Designing a minibinder against a Streptomyces DUF1795 protein

Target, a DUF1795 domain-containing protein from Streptomyces: MDDARPRVSESAAHDARPLKGRPRVSDAVAGISYGIPEGWTAGDEEGLIPGFTSSVTRRMDAEGGSIVLAGKGEAVTRDQLRARAESAARSNAEFFYPDGTSRVEQSRAVEVGGRPAHTVVLRTTDKETGGEGHLRLTLVSVDDSRSAFLLGVVHPAGTEEAREADAVVESAGLL

Starting binder, 71 residues: EVRRRYVEVPLLVPDDKRGRLRFVFVDLNVEVDDGGRVTVEVLEVDGDADDEALQRRLERNLDPIVKFLFD

The predicted pose of the binder on its target:
């Protein structure tokens, strides 16, 4: 029972990751891990578009849903993180919401496993339906040779599923 | 030479009944010929989607899908 109490830690606050005790996806290609919430399913790596290397989803029986995708990219410096994360978030918003619009709700520097990272949150609007979504992207400088991203896409916005998807992205750790 | 890849793509697509977006997974064969012409065959759709809306969303996303598959 030695680990029944949390240890006092001098780590940064973001080291206290959500989804403790949950199973994790280990994405060796991207160099990151992340938690799988209850009721979510890890996707099959095979068949995904090559830029996305793993995923977890919550498929709703009815409407909407949530997906978190991970992938790898080229090395990124601390000075490049914001621009690259914002560009990646907008590009993915255009992918999931063609001809739609988005506005930035957050764009801030963070850390993942002590490495520089940047998080962007967009509120998206679909042109065809007018529906609003929630998109969160965190880009991590994993090491000198690569970056990784975690992309959460939730439709509609403002659901419990959006909080769960945010928890997945926030649970990121280095391998 | 013709290049060919199988891929599963997540998309947000309006459904027939309420016009609400839902995630669908679409299994595709994508071919690119020597002239750069792209042929896409939809093998399976996992989810309930409006067929016309699905085609529009696939068409809008062809370039990024091809780029990811073939560089």
């Amino acid at each position: 029972m030695d680990d029944a109490r949390p240890r006092v830690s001098e780590s940064a606050a973001h080291d206290a990751r959500p989804l403790k005790g949950r199973p994790r996806v280990s994405d060796a290609v991207a160099g990151i891990s992340y938690g799988i919430p209850e009721g979510w399913t890890a996707g099959d790596e095979e068949g995904l578009i090559p830029g996305f290397t793993s995923s977890v989803t919550r498929r709703m029986d009815a409407e909407g849903g949530s997906i978190v995708l991970a992938g790898k990219g080229e090395a990124v410096t601390r000075d490049q993180l914001r621009a690259r994360a914002e560009s990646a978030a907008r590009s993915n918003a255009e992918f999931f919401y063609p001809d739609g619009t988005s506005r930035v709700e957050q764009s801030r520097a963070v850390e993942v496993g002590g490495r520089p990272a940047h998080t962007v949150v967009l509120r998206t609007t679909d042109k065809e339906t007018g529906g609003e979504g929630h998109l969160r992207l965190t880009l991590v400088s994993v090491d000198d040779s690569r970056s990784a991203f975690l992309l959460g896409v939730v439709h509609p916005a403002g659901t419990e599923e959006a909080r769960e998807a945010d928890a997945v992205v926030e649970s990121a750790g280095l391998l | 030479e013709v290049r060919r890849r199988y891929v599963e793509v997540p998309l947000l697509v309006p459904d027939d009944k309420r016009g609400r977006l839902r995630f669908v997974f679409v299994d595709l064969n994508v071919e690119v010929d020597d002239g750069g012409r792209v042929t896409v065959e939809v093998l399976e759709v996992d989810g309930d989607a409006d067929d016309e809306a699905l085609q529009r969303r696939l068409e809008r996303n062809l370039d990024p899908i091809v780029k990811f598959l073939f560089d």

The site combines a hydrophobic surface (target Ile49, Ile67, Phe95 and Phe96) with acidic loops (target Glu63, Asp99 and Glu128). The binder meets it mainly with two strands and a helix. All structures and effects on binding are computed predictions rather than measurements. Substitutions are always in the binder, and each variant is compared with the current lead, initially the starting design.

The first variant changes two helix residues: Arg56 to Lys and Asn61 to Val. Arg56 forms a salt bridge with target Glu128, while Asn61 touches target Phe95 and hydrogen-bonds to its backbone. The pair is predicted to be tolerated, without gain, and is not kept. Lysine preserves the bridge and valine still contacts Phe95, suggesting that the hydrogen bond is dispensable.

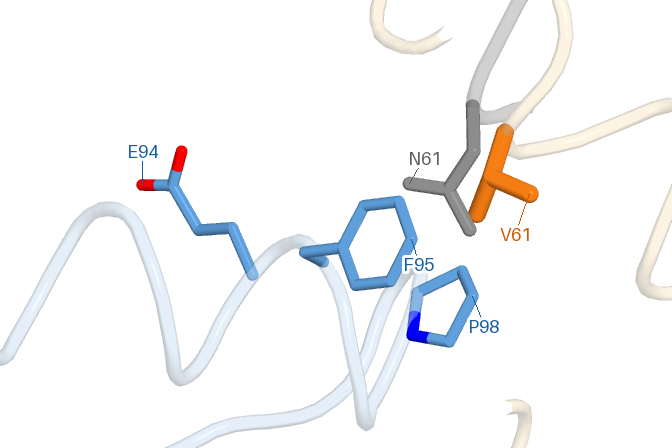
Asn61 to Val near target Glu94, Phe95 and Pro98, with the old side chain gray, the new one orange and target residues blue. The close-ups each come from a single predicted structure, whose polar contacts are dashed; the discussion ignores those that don't recur across predictions.

Asn61 to Val is next paired with Phe25 to Trp, in the second strand, where phenylalanine lies against target Thr57, Arg59 and Ile67. This variant is expected to be a stronger binder and becomes the current lead. Trp25 touches target Leu48 and Thr57. Since Val61 brought no gain in its earlier pairing, the larger ring reaching a hydrophobic neighbor is the likelier cause.

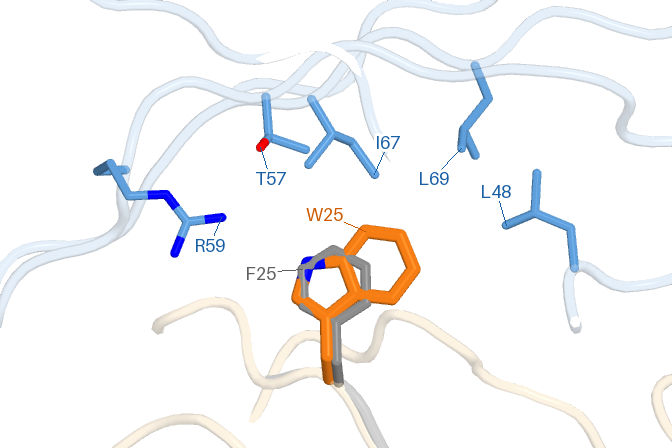
Phe25 to Trp beside target Leu48, Thr57, Arg59 and Ile67.

Another variant combines Glu8 to Arg, Arg20 to Lys and Phe68 to Trp. Glu8 makes a backbone hydrogen bond with target Gly47, loop residue Arg20 grazes target Glu63, and Phe68 on the helix contacts target Ile49. The modelled interaction gets stronger, and all three are carried forward. Arg8 keeps the backbone bond, Lys20 rests against Glu63, and Trp68 spans Ile49 and target Phe95. Wider hydrophobic coverage and added positive charge near an acidic surface may both help.

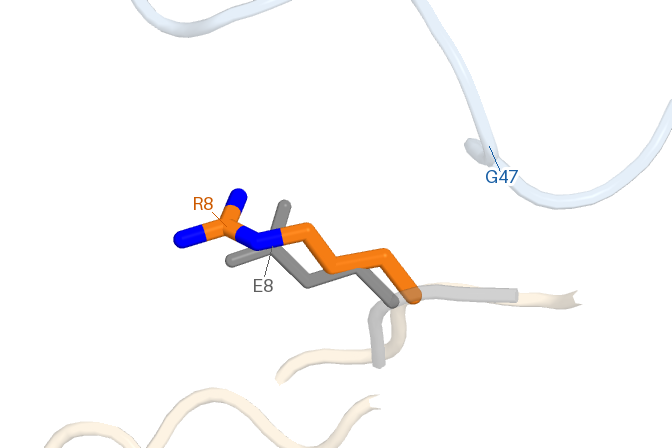
Glu8 to Arg beside target Gly47.

Leu12 to Phe, Arg60 to Gln and Ile65 to Thr follow. Leu12, in the first strand, touches target Tyr97 and His155. On the helix, Arg60 pairs with target Asp99 and Ile65 contacts target Phe95. The calculation disfavors the set. Phe12 gains contacts, including target Val153, but Gln60 loses the salt bridge and Thr65 hardly reaches Phe95. Binder Phe23 also loses hydrophobic partners, so the bulkier ring may be displacing its neighbors.

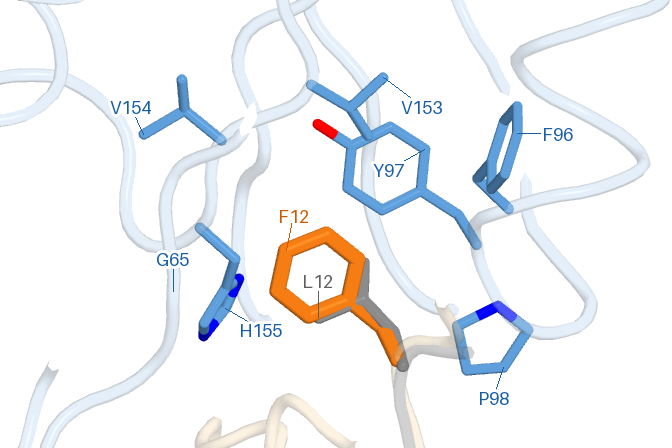
Leu12 to Phe among target Phe96, Tyr97, Val153 and His155.

The next substitutions are Arg8 to Lys, Val9 to Ala and Phe23 to Leu. Arg8 bonds to target Gly47, Val9 touches target Ile49, and Phe23, in the second strand, contacts target Gly65, Ile67, Phe96 and Val153. Predicted binding is essentially unchanged, and the lead stands. Lys8 adds a salt bridge to target Asp44, and Ala9 still reaches Ile49. Leu23 gives up Phe96 and Val153, but binder Leu12 picks up Phe96, perhaps compensating.

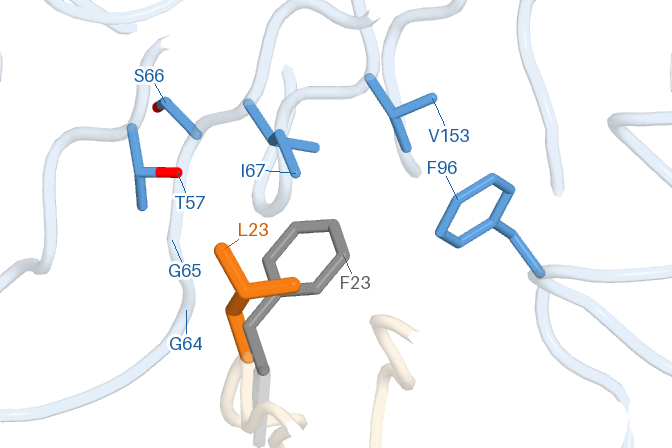
Phe23 to Leu near target Gly65, Ile67, Phe96 and Val153.

Leu21 to Met is tested with Ile65 to Ala. Leu21 sits in the second strand against target Tyr97, Asp126 and His155, and Ile65 against target Phe95. The result is expected to be a much weaker binder. Met21 retains those partners, whereas Ala65 leaves Phe95, and binder Arg56 and Arg57 each lose a salt bridge. Removing hydrophobic bulk may unsettle the helix, though a cost from methionine cannot be excluded.

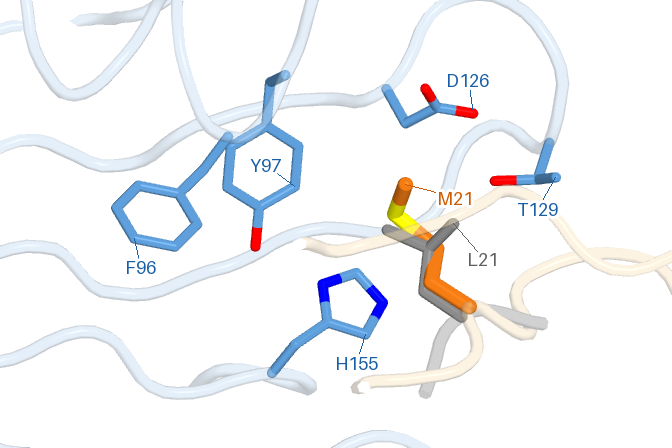
Leu21 to Met beside target Tyr97, Asp126 and His155.

Phe23 to Leu returns with Pro14 to Tyr, which replaces a first-strand residue touching target Glu128. The calculation is about neutral, and neither is adopted. Tyr14 contacts target Thr129 instead, and binder Leu12 again reaches target Phe96. Position 14 appears able to accommodate a larger side chain without benefit.

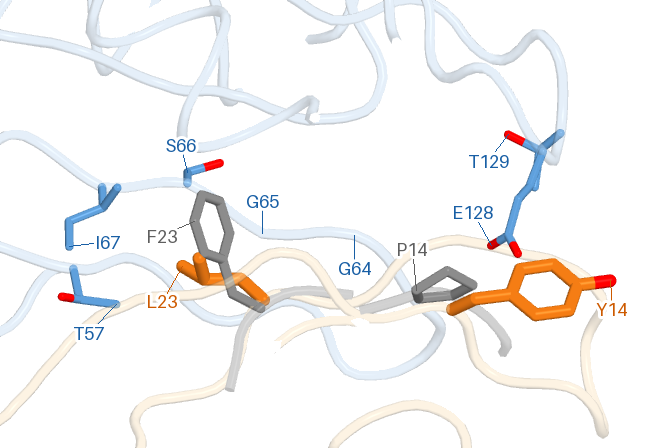
Phe23 to Leu and Pro14 to Tyr near target Gly65, Ile67, Glu128 and Thr129.

A further variant carries Phe23 to Ile, Arg56 to Asp and Val61 to Asn. Phe23 has a backbone hydrogen bond to target Gly64, Arg56 pairs with target Glu128, and Val61 touches target Phe95 and Pro98. The modelled interaction gets weaker. Ile23 lacks the backbone bond, Asn61 misses Pro98, and Asp56 puts a negative charge beside Glu128. Repulsion is plausible, but any of these could contribute.

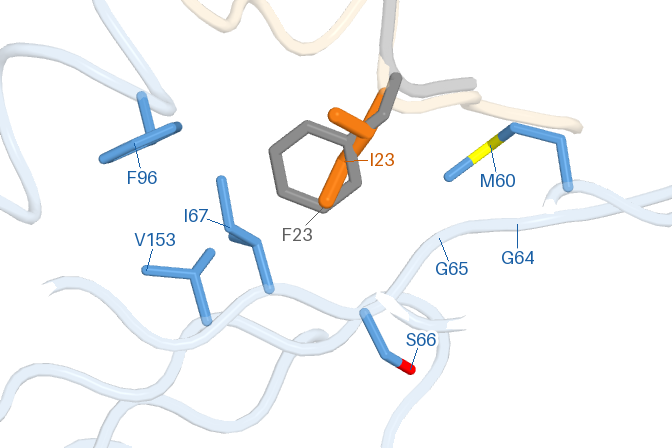
Phe23 to Ile near target Gly64, Gly65, Ser66 and Ile67.

Pro10 to Trp, in the first strand, is combined with Phe23 to His. Both original residues lie against target Ile67 and Phe96. This is predicted to be severely damaging. The binder cannot be placed reliably, so no contacts explain the result. General chemistry suggests that tryptophan could crowd the space proline fills, while histidine brings polarity to a hydrophobic patch.

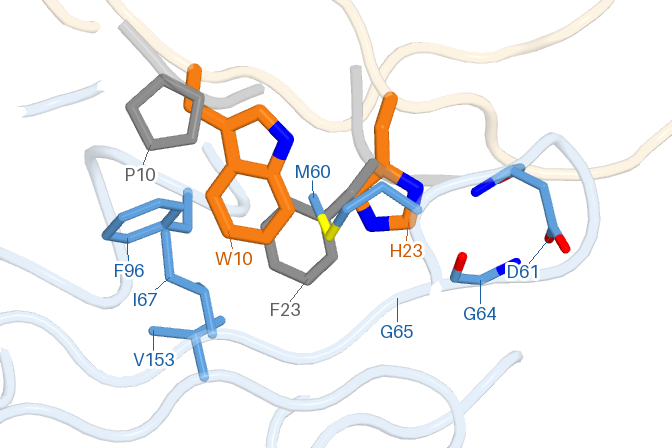
Phe23 to His and Pro10 to Trp, with target Gly65, Ile67, Phe96 and Val153.

Val7 to Trp accompanies Arg57 to Tyr. Val7 contacts target Ile49 from the first strand, and Arg57 on the helix touches target Pro98 and forms a salt bridge with target Asp126. The calculation strongly disfavors them. Trp7 still meets Ile49 and Tyr57 still meets Pro98, but the bridge disappears, and binder Ile65 and Leu69 lose target Phe95 and Pro50, respectively. Lost charge pairing and added bulk may together shift the helix.

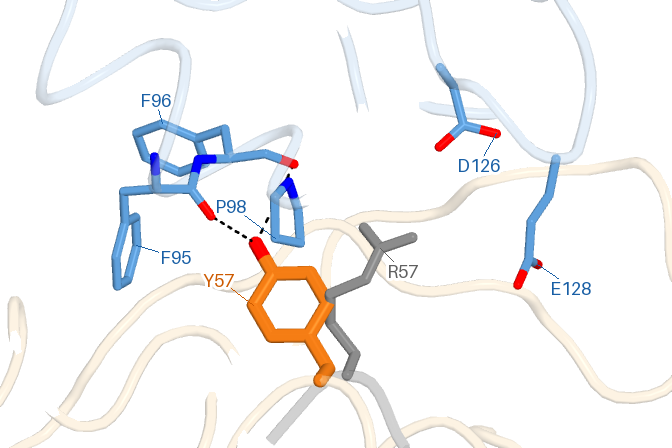
Arg57 to Tyr near target Phe95, Pro98, Asp126 and Glu128.

Val7 to Thr and Arg56 to Asn put neutral polar residues at the contacts with target Ile49 and Glu128. They are predicted to be tolerated, leaving the lead unchanged. Thr7 hydrogen-bonds to the backbone of target Gly47. Asn56 has no consistent partner, but binder Arg60 takes over the bridge to Glu128, which may explain why Arg56 is expendable.

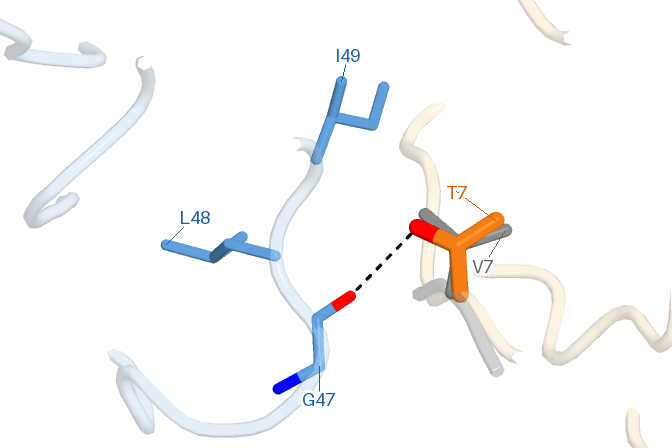
Val7 to Thr beside target Gly47, Leu48 and Ile49.

Phe23 to Leu is then joined by Pro64 to His, at a helix position touching target Phe95. The pair is predicted to be advantageous and enters the current lead. His64 keeps Phe95 and hydrogen-bonds to target Ser91, while binder Trp68 gains target Phe52. Both earlier variants containing Leu23 were neutral, which points toward histidine, although it is not tested alone. Removing proline may also regularize the helix.

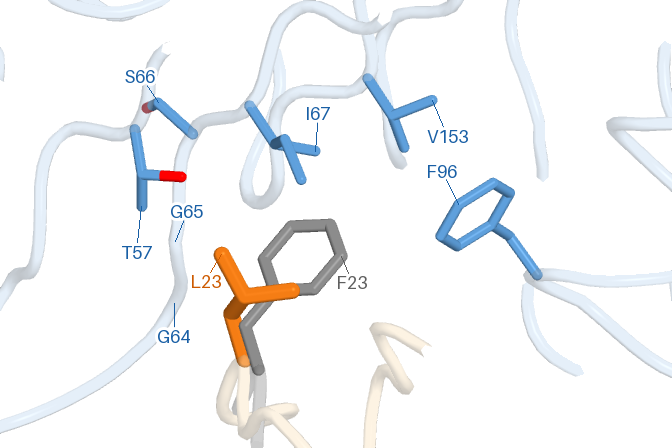
Phe23 to Leu near target Gly64, Gly65, Ile67 and Phe96.

Arg57 to Trp and Val61 to Leu enlarge two residues that touch target Pro98. Arg57 here also pairs with target Asp126 and Glu128. A weaker binder is expected. Leu61 keeps valine's partners, and Trp57 lies against Pro98 and Glu128 without either salt bridge. As with tyrosine, an aromatic ring seems a poor replacement for arginine.

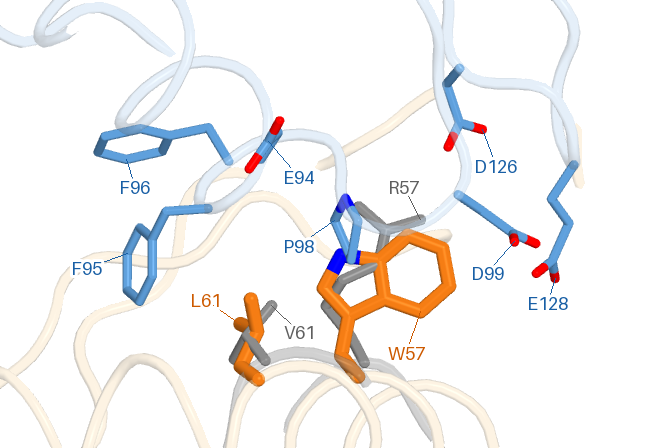
Arg57 to Trp and Val61 to Leu near target Phe95, Pro98, Asp126 and Glu128.

Leu23 to Lys and Arg57 to Lys replace, respectively, a residue against target Gly65 and Ile67 and the partner of target Asp126 and Glu128. The modelled interaction weakens. Lys23 hydrogen-bonds to target Thr57 and the Ser66 backbone, but binder positions 21 and 23 lose their backbone bonds to target Gly64. Lys57 makes neither salt bridge, suggesting that arginine's reach and shape matter alongside its charge.

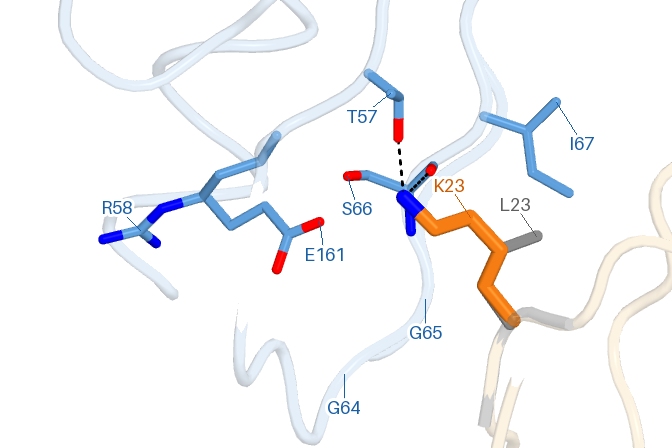
Leu23 to Lys near target Thr57, Gly64, Ser66 and Ile67.

Leu28 to Ile, Arg56 to Lys and Ile65 to Leu are conservative substitutions. Leu28, in the second strand, has no regular target partner, Arg56 pairs with target Glu128, and Ile65 touches target Phe95. Predicted binding stays about level, and none is kept. Ile28 remains outside the interface, Lys56 holds the bridge, and Leu65 moves to target Ile49 as binder Val9 picks up Phe95. Leucine probably preserves the hydrophobic bulk that threonine and alanine lack.

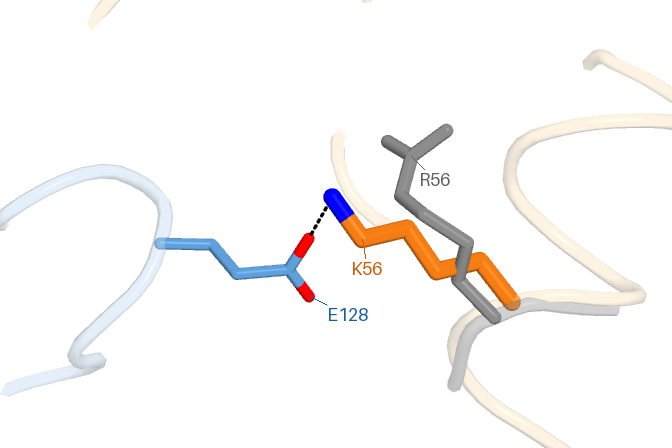
Arg56 to Lys beside target Glu128.

The best design overall carries Glu8 to Arg, Arg20 to Lys, Phe23 to Leu, Phe25 to Trp, Asn61 to Val, Pro64 to His and Phe68 to Trp. It is expected to be a much stronger binder than the start, and its interface is modelled with confidence.

Final binder: EVRRRYVRVPLLVPDDKRGKLRLVWVDLNVEVDDGGRVTVEVLEVDGDADDEALQRRLERVLDHIVKWLFD

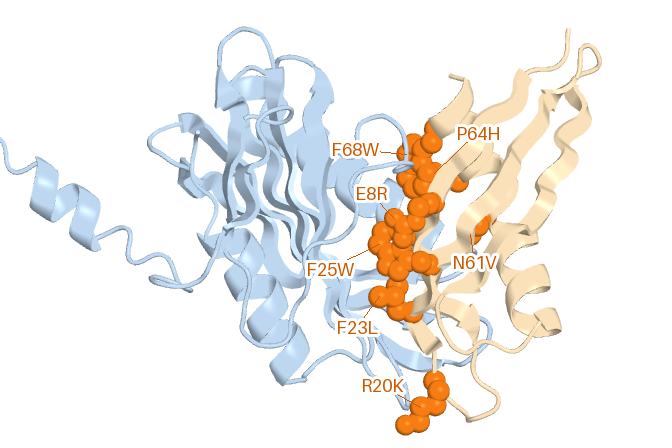
The final complex, with the target pale blue, the binder pale orange and side chains that differ from the start as orange spheres.

For this target, the predictions favor hydrophobic coverage flanked by positive charge, though every substitution is judged in combination. Binder Pro10, Leu12, Leu21 and leucine or phenylalanine at 23 cover the region around target Ile67, Phe96 and Tyr97, with backbone bonds to target Gly64. Trp25 reaches target Leu48. On the helix, Val61, His64, a large aliphatic residue at 65 and Trp68 surround target Phe95, with histidine also bonding to target Ser91. Binder Arg57 and Arg60 pair with target Asp126, Glu128 and Asp99, while binder positions 8, 9, 14 and 56 allow some variation.

The calculations argue against replacing Arg57, shrinking position 65, placing an acid at 56 or putting polar side chains at 23. Large aromatic residues at binder positions 7, 10 and 12 appear only in disfavored variants and are also best avoided.